Q: The target is the Tat pathway signal sequence domain protein from Roseibium.

Target sequence: MFLLLMSCLTAEAQDGRPADRFDLQLNRLSPSGQGCLMTFVVRNGLPARLEKSAFEMVIFNGEGLVERMTVFDFGALPAGKTVVRQFEMQNMACEGIGRILVNGAKACTGEGIAPDTCIDALTAESRAEVPFGS

Starting nanobody, numbered sequentially: EVQLVESGGGLVQPGGSLRLSCAASDYDISNDPVGWYRQAPGKGREFVAAISSDGRTLYADSVKGRFTISRDNSKNTVYLQMNSLRAEDTAVYYCAADGVGGPQYEYWGQGTQVTVSS

Computed backbone of the complex, before any changes:
């Protein structure tokens, strides 16, 4: 019983946030003309700078059908840094988006960073009305 | 200038086969997701199939088991093999590739007509 708690099974950074995670939050969907402006809050909790970070996303409509598969490029991310990235979905209104799925990493590079590190460390969450996950 | 060109459409009988091609110029699509979409008369454009940047495939339920998406990176081309064609598959077929950094830069072809009729 105590053995199952021995690790405190997660490593934590000095400020109490989980260490060695890549945090991706869908923060807001905002109408933008005929399209939808998507706001992400991104934290690189990995121990190294990412030179490239990009994820392939599947966008589902309100009926649960696949509408698009596309890449969101979050760019270079210093270790420990939280940034905001925005992407405009052209020709798809925010109300037409039913769900967003992280389908895999398109790019994940940095010193000591294996290609699968970003997807393996990913925590995805939504603060918008649209579900977002892997 | 980036261009996607669909080809391989035509008239075919029910139960027949066609292979569509999506050839890219002035852009290397070898590691990008590519999708096939179709639009029948009087209907909205619908998803058909996609191939991910790492080669995984996804199909609409209506075509699963009949259609196969593939890519040949040496030719900068994505294919849609369409078998066991039905009248309901009649549409203009479009390919789309993700271009630069996000959905705002997606590239589309002009389409190729597929007509399934006896």
């Amino acid at each position: 019983m105590f053995l199952l708690l021995m690790s405190c099974l997660t490593a934590e950074a000095q400020d109490g946030r989980p260490a060695d995670r890549f945090d991706l939050q869908l923060n807001r969907l905002s109408p933008s003309g005929q399209g939808c402006l998507m706001t992400f809050v991104v934290r690189n909790g990995l121990p190294a700078r990412l030179e490239k970070s990009a994820f392939e996303m599947v966008i589902f409509n309100g009926e649960g059908l696949v509408e698009r598969m596309t890449v969101f490029d979050f760019g270079a991310l210093p270790a420990g840094k939280t940034v905001v990235r925005q992407f405009e979905m052209q020709n798809m209104a925010c109300e037409g988006i039913g769900r967003i799925l992280v389908n895999g990493a398109k790019a994940c590079t940095g010193e000591g960073i294996a290609p699968d590190t970003c997807i393996d460390a990913l925590t995805a969450e939504s603060r918008a009305e649209v579900p977002f996950g892997s | 200038e980036v261009q996607l060109v669909e080809s391989g459409g035509g008239l075919v009988q029910p139960g027949g086969s066609l292979r569509l091609s999506c050839a890219a110029s002035d852009y290397d699509i070898s590691n990008d997701p590519v999708g096939w979409y179709r639009q029948a008369p009087g209907k909205g454009r619908e998803f058909v199939a996609a191939i991910s940047s790492d080669g995984r495939t996804l199909y609409a339920d209506s075509v699963k088991g009949r259609f196969t998406i593939s890519r040949d990176n040496s030719k900068n081309t994505v294919y849609l093999q369409m078998n066991s064609l039905r009248a309901e598959d009649t549409a203009v077929y479009y390919c789309a590739a993700d271009g630069v950094g996000g959905p705002q830069y997606e590239y589309w072809g002009q389409g190729t007509q597929v007509t399934v009729s006896s």

A: Structures here are computed rather than measured, as is every verdict on whether binding rises, falls or holds.

Q: What does P33I do in the binder's CDR1?

A: It gives a predicted gain and becomes the incumbent. Proline rests against target M69, T70 and V71; isoleucine keeps those contacts and reaches target E56, probably filling the space better. Nearby, binder S53 switches its hydrogen bonding from target E56 to K106, and binder D98 gains a salt bridge with target R68, although binder D32 loses its bridge to target K106.

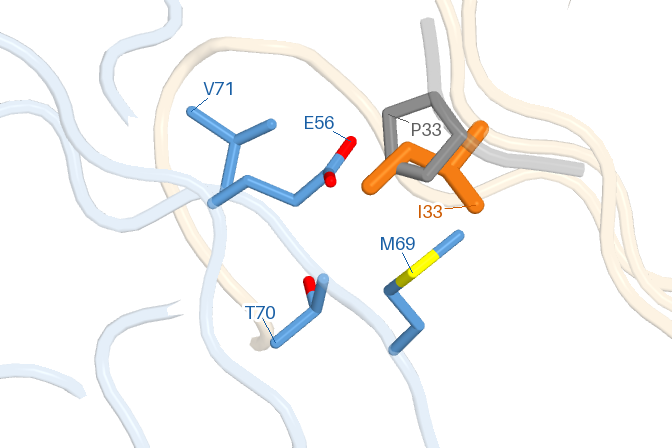
P33I, with the old side chain in gray, the new one in orange and target E56, M69, T70 and V71 in blue. Each close-up shows one of several predicted models, with close polar atoms joined by dashes; the text follows the consensus of the predictions, so the two can differ.

Q: How does L58A+G101N+G102W compare with that incumbent?

A: The result is a large predicted loss. Binder L58 had covered target V58 and V66, while both CDR3 glycines grazed target V71 and F87. The variant cannot be placed reliably, so its contacts are unknown. Reduced hydrophobic cover and a crowded loop are both plausible causes.

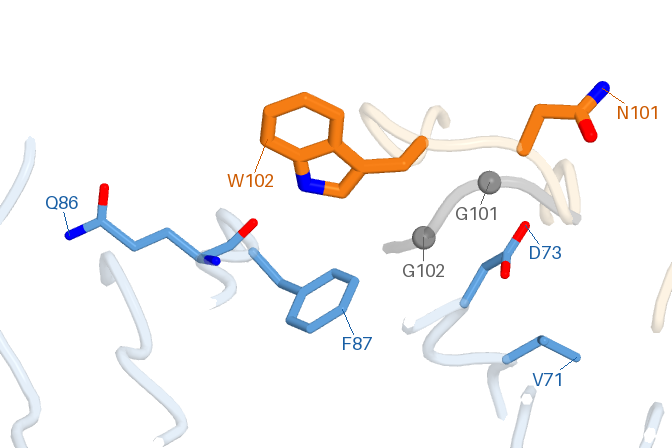
G102W and G101N, laid onto the earlier design's pose, with target V71, D73, Q86 and F87.

Q: What about D98F+Q104Y in CDR3?

A: This pair brings a large predicted loss. Phenylalanine lies against target R68 but cannot replace the aspartate's salt bridge. Tyrosine hydrogen-bonds to that arginine and contacts target E88, M89 and Q90, yet the glutamine's backbone bonds to target E88 and Q90 disappear. The added aromatic surface seems a poor exchange for those polar links.

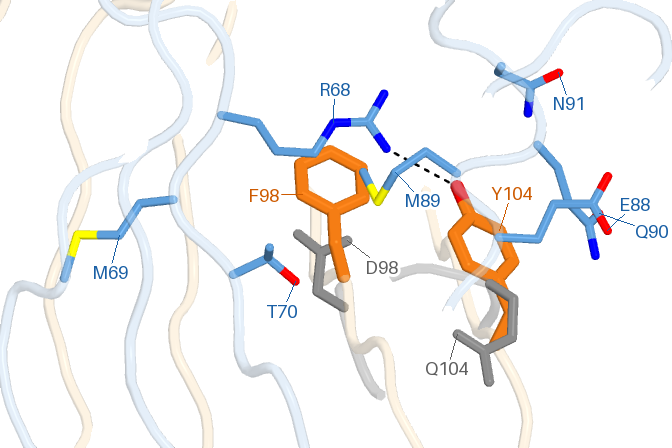
Q104Y and D98F with target R68, T70, E88, M89 and Q90.

Q: And A50P alone, in CDR2?

A: A loss is predicted. Alanine and proline both sit against target M69, so the contacts do not explain it. Proline may suit the binder's backbone poorly here.

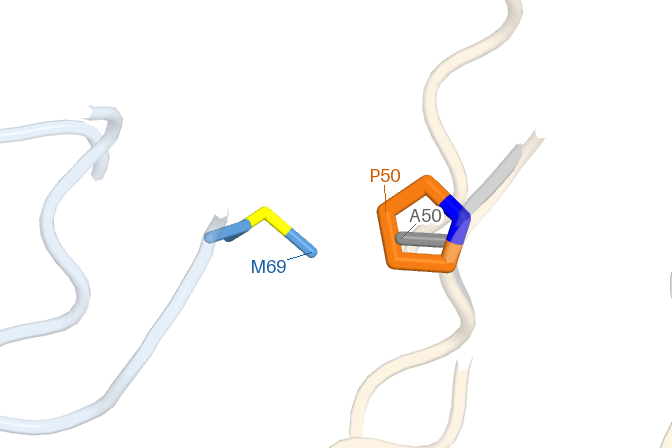
A50P beside target M69.

Q: How does I51P+Q104N fare?

A: It is a predicted loss. Binder position 51 only brushes the target with either residue. At 104, asparagine meets target F87 but gives up the backbone hydrogen bonds to target E88 and Q90. Either that change or a backbone constrained by proline could be responsible.

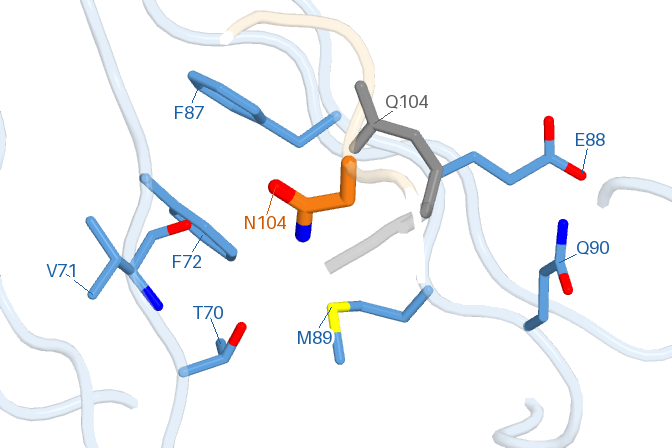
Q104N with target F72, F87, E88, M89 and Q90.

Q: What happens with V100M in CDR3?

A: It produces a large predicted loss. Valine only skims target V71, D73 and K106, and methionine finds no lasting contact. Further along the loop, binder P103 and Q104 lose their backbone hydrogen bonds to target R68 and E88, respectively. This suggests that a residue with little direct contact can still govern how its loop sits.

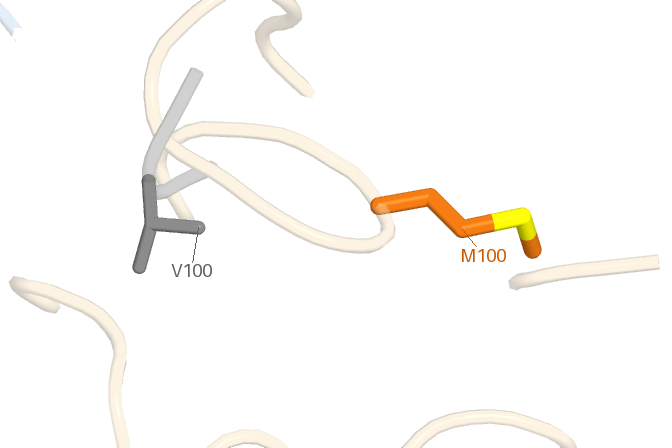
V100M, with the old binder laid onto the new pose and no target residue close enough to draw.

Q: Where does D54T+E106N land?

A: It yields a predicted gain, and both replacements join P33I in the incumbent. Binder D54 had no stable partner, whereas threonine hydrogen-bonds to target E56, as binder S52 now does too. Removing a negative charge near that glutamate plausibly helps. Binder N106 gives up the old salt bridge to target R68 and hydrogen bond to target N91, so the pair involves a trade, and neither replacement's share is isolated.

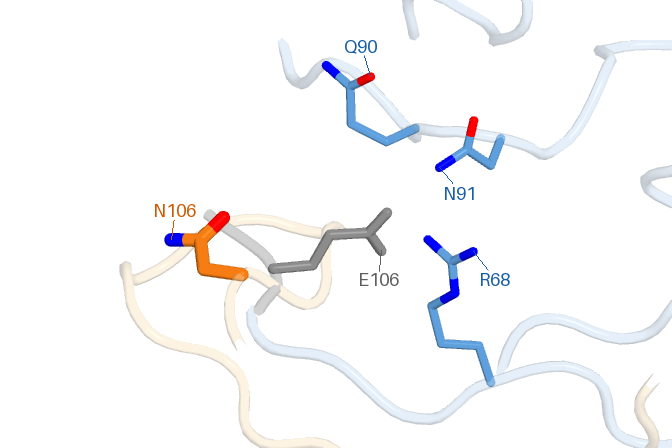
E106N with target R68, Q90 and N91.

Q: What does L58I+P103S do on that background?

A: Predicted binding is about unchanged, so the incumbent stays. Isoleucine keeps the leucine's contacts with target V58 and V66 and adds M69. Serine sheds the proline's contacts with target R68, T70, F72, F87 and M89, while binder Q104 moves against target M89. These shifts may offset each other, or the proline may matter less than its contacts imply.

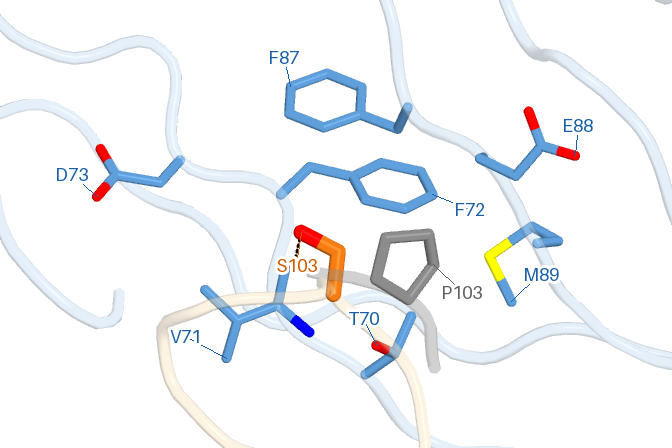
P103S with target T70, F72, F87 and M89.

Q: And I33L+T54M?

A: That makes a predicted loss. Leucine touches the same target residues as isoleucine: M69, T70 and V71. Methionine, lacking a hydroxyl, drops the threonine's hydrogen bond to target E56 and only grazes the surface. The missing bond is a likely cause, though leucine's different branching could also count.

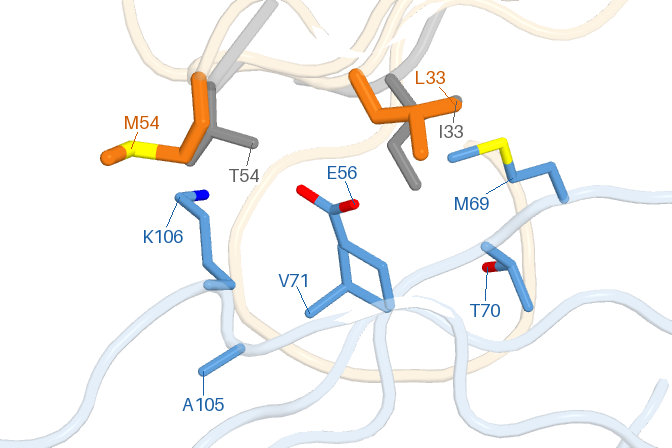
I33L and T54M with target E56, M69, T70, V71 and A105.

Q: How does CDR3 take D98T+P103T+Y105M?

A: The variant shows a predicted loss. Binder T98 lacks the aspartate's hydrogen bond to target T70, and binder T103 leaves the proline's hydrophobic patch of target F72, F87 and M89. Methionine makes just glancing contact with target Q90, where tyrosine had no steady partner. Neighbouring loop residues form new hydrogen bonds, apparently without making up the difference.

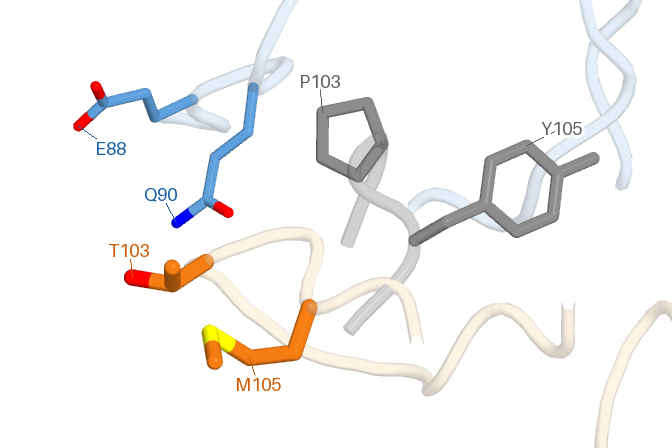
P103T and Y105M with target E88 and Q90, the old binder laid onto the new pose.

Q: What comes of A50E+S52Y+D98L?

A: A large predicted loss follows, with no dependable model of the complex. In the incumbent, binder A50 touches target M69, while binder S52 and D98 hydrogen-bond to target E56 and T70, respectively. The variant would put a charge beside methionine, a bulky ring in serine's place and a nonpolar group at a polar contact. Any of these could be costly.

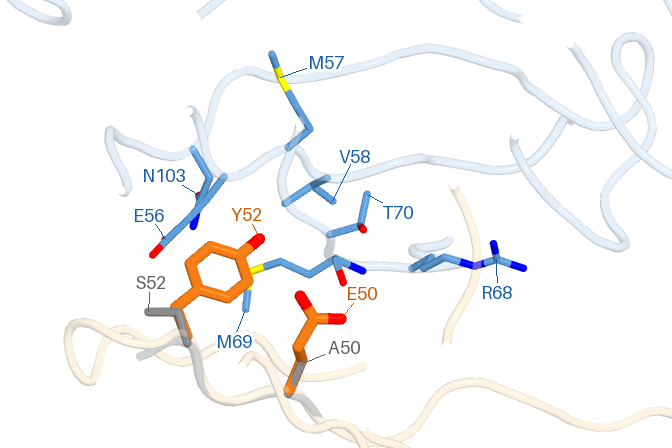
S52Y and A50E, laid onto the earlier design's pose, with target E56, V58, M69 and T70.

Q: What about I33R+T54N?

A: The predicted loss is large, and no trustworthy pose emerges. Arginine would bring a long, charged side chain to where isoleucine fits against target M69, T70 and V71. Asparagine might also fail to reproduce the threonine's bond to target E56. Both explanations are inferences from the incumbent.

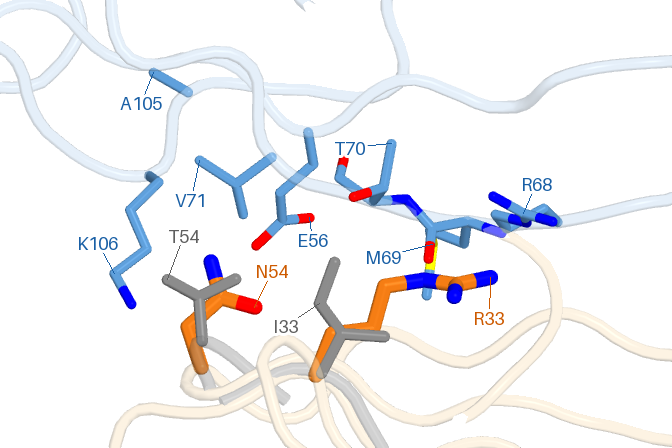
I33R and T54N, laid onto the earlier design's pose, with target E56, M69, T70 and V71.

Q: How does N31A+P103G compare?

A: Predicted binding holds roughly level, and neither replacement is kept. Binder position 31 bonds to target K106 through its backbone, which alanine preserves. Glycine loses the proline's hydrophobic contacts but keeps the backbone bond to target R68 and adds one to T70. Binder G102 and Q104 also gain hydrogen bonds to the target backbone, so a more flexible loop may compensate.

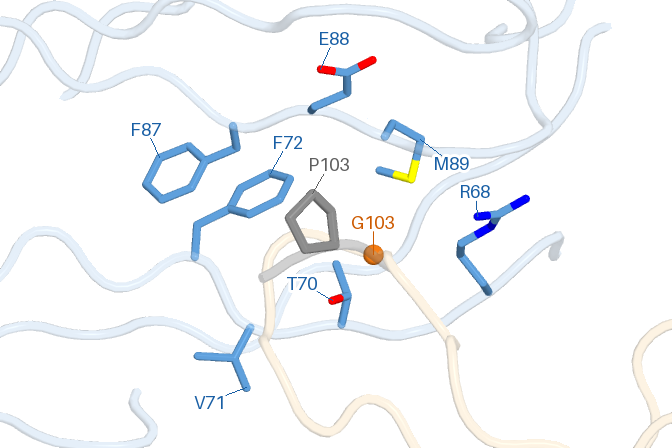
P103G with target R68, T70, F72, F87 and M89.

Q: And S53R+Q104F?

A: Together they cause a large predicted loss. Binder S53 had hydrogen-bonded to target K106, and binder Q104 lay against target Q90. Arginine could be repelled by that lysine, and a rigid ring may fit poorly at 104, but the variant's placement is too uncertain to tell.

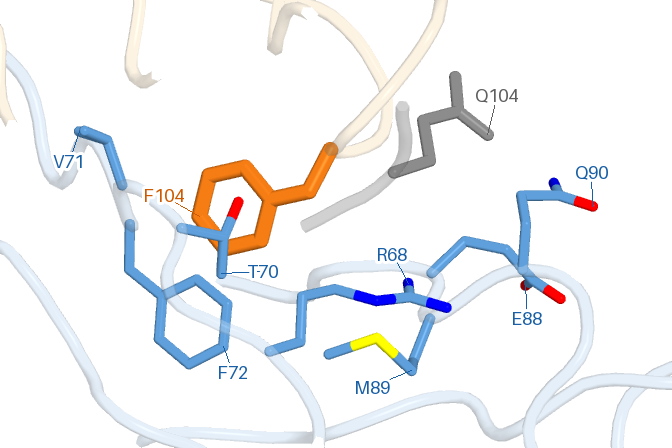
Q104F, laid onto the earlier design's pose, with target R68, F72, E88, M89 and Q90.

Q: What is the effect of I51L+S52T in CDR2?

A: It is a large predicted loss, despite the conservative chemistry. Leucine loses a faint contact with target M69, and threonine presses against target E56 and M69 without the serine's hydrogen bond to E56. Binder F47, R56 and L58 lose contacts as well, suggesting that small shape changes here disturb the surrounding surface.

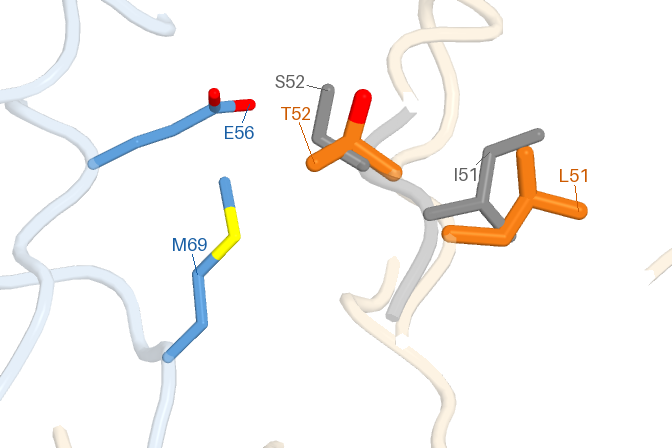
S52T and I51L with target E56 and M69.

Q: How does R56Y+P103S+Y105G turn out?

A: It suffers a large predicted loss and has no reliable bound arrangement. Binder R56 had supplied a salt bridge to target E56 and a hydrogen bond to the backbone of target A105. Because P103S was tolerated alongside L58I, suspicion falls more on the missing charge, or on glycine loosening CDR3, even though binder Y105 had no persistent target contact.

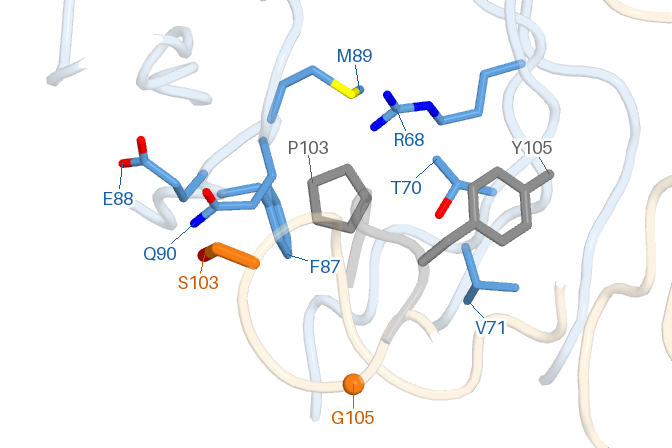
P103S and Y105G, laid onto the earlier design's pose, with target R68, T70, F87, M89 and Q90.

Q: What does I33V+G102P+Q104I give?

A: It gives a predicted gain, and all three enter the incumbent. Where glutamine merely leaned on target Q90, binder I104 covers target F72, F87 and M89 and pairs its backbone with those of target E88 and Q90. Binder P102 meets target F87, where glycine had only brushed T70 and V71. Valine at 33 retains target M69 and T70, while binder V100 settles against target V71 and D73. Isoleucine appears to take over the hydrophobic patch from binder P103, though no single replacement can be credited.

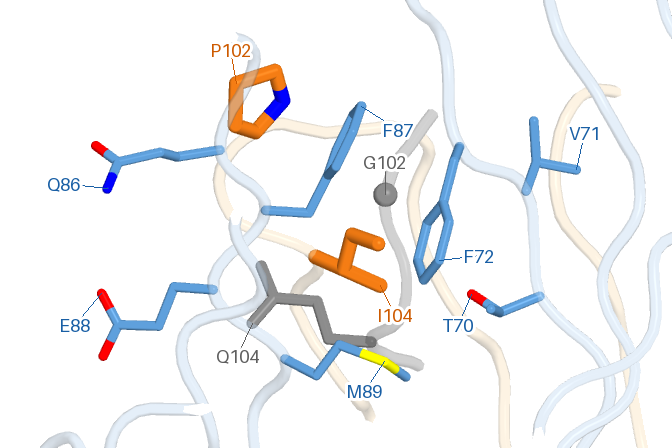
Q104I and G102P with target F72, F87, E88 and M89.

Q: And L58V+P103R on top of that?

A: The pair earns a predicted gain and is carried forward. Binder P103 by now only grazes target E88, and arginine forms a salt bridge with it. Binder P102 trades its contact with target F87 for a backbone bond to E88. At binder position 58, leucine touched target V58 and M69, whereas valine touches target V66 and M69. The new charge pair is an appealing explanation, but valine may contribute.

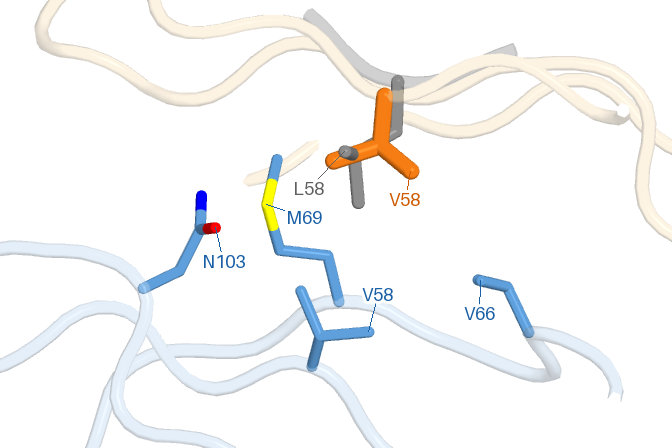
Binder L58V with target V58, V66, M69 and N103.

Q: Which design is best overall?

A: The present incumbent, P33V+D54T+L58V+G102P+P103R+Q104I+E106N relative to the start. It shows a large predicted gain over the starting nanobody, with a confidently modelled interface.

Final sequence: EVQLVESGGGLVQPGGSLRLSCAASDYDISNDVVGWYRQAPGKGREFVAAISSTGRTVYADSVKGRFTISRDNSKNTVYLQMNSLRAEDTAVYYCAADGVGPRIYNYWGQGTQVTVSS

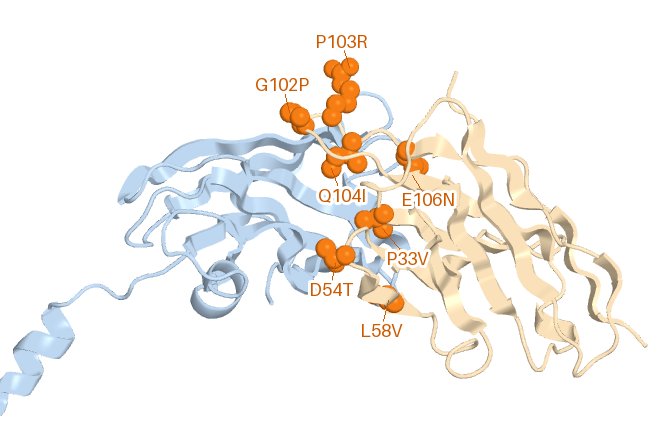
The whole final complex, with the target in pale blue, the binder in pale orange and side chains that differ from the start as orange spheres.

Q: What does this target want from a binder?

A: The predictions favor compact hydrophobic residues around target V66, M69 and T70: isoleucine or valine at binder 33, alanine at 50 and a branched aliphatic residue at 58, supported by framework F47. Around target E56, they favor small hydroxyl side chains at binder 52 and 54 and arginine at 56. Framework Y37 and R45 engage target E67.

In CDR3, they favor aspartate at 98 facing target R68 and T70, valine at 100, and isoleucine at 104 against target F72 and M89. The loop's backbone pairs with target E88 and Q90, and once binder I104 covers the hydrophobic patch, arginine at 103 can complement target E88.

They disfavor proline at binder 50 and methionine at 100, each tested alone. Less certainly, since the replacements came in groups, they argue against charges at binder 33 or 50, larger residues at 52 or 53, aromatic rings at 102 or 104, and giving up binder I51, R56 or D98.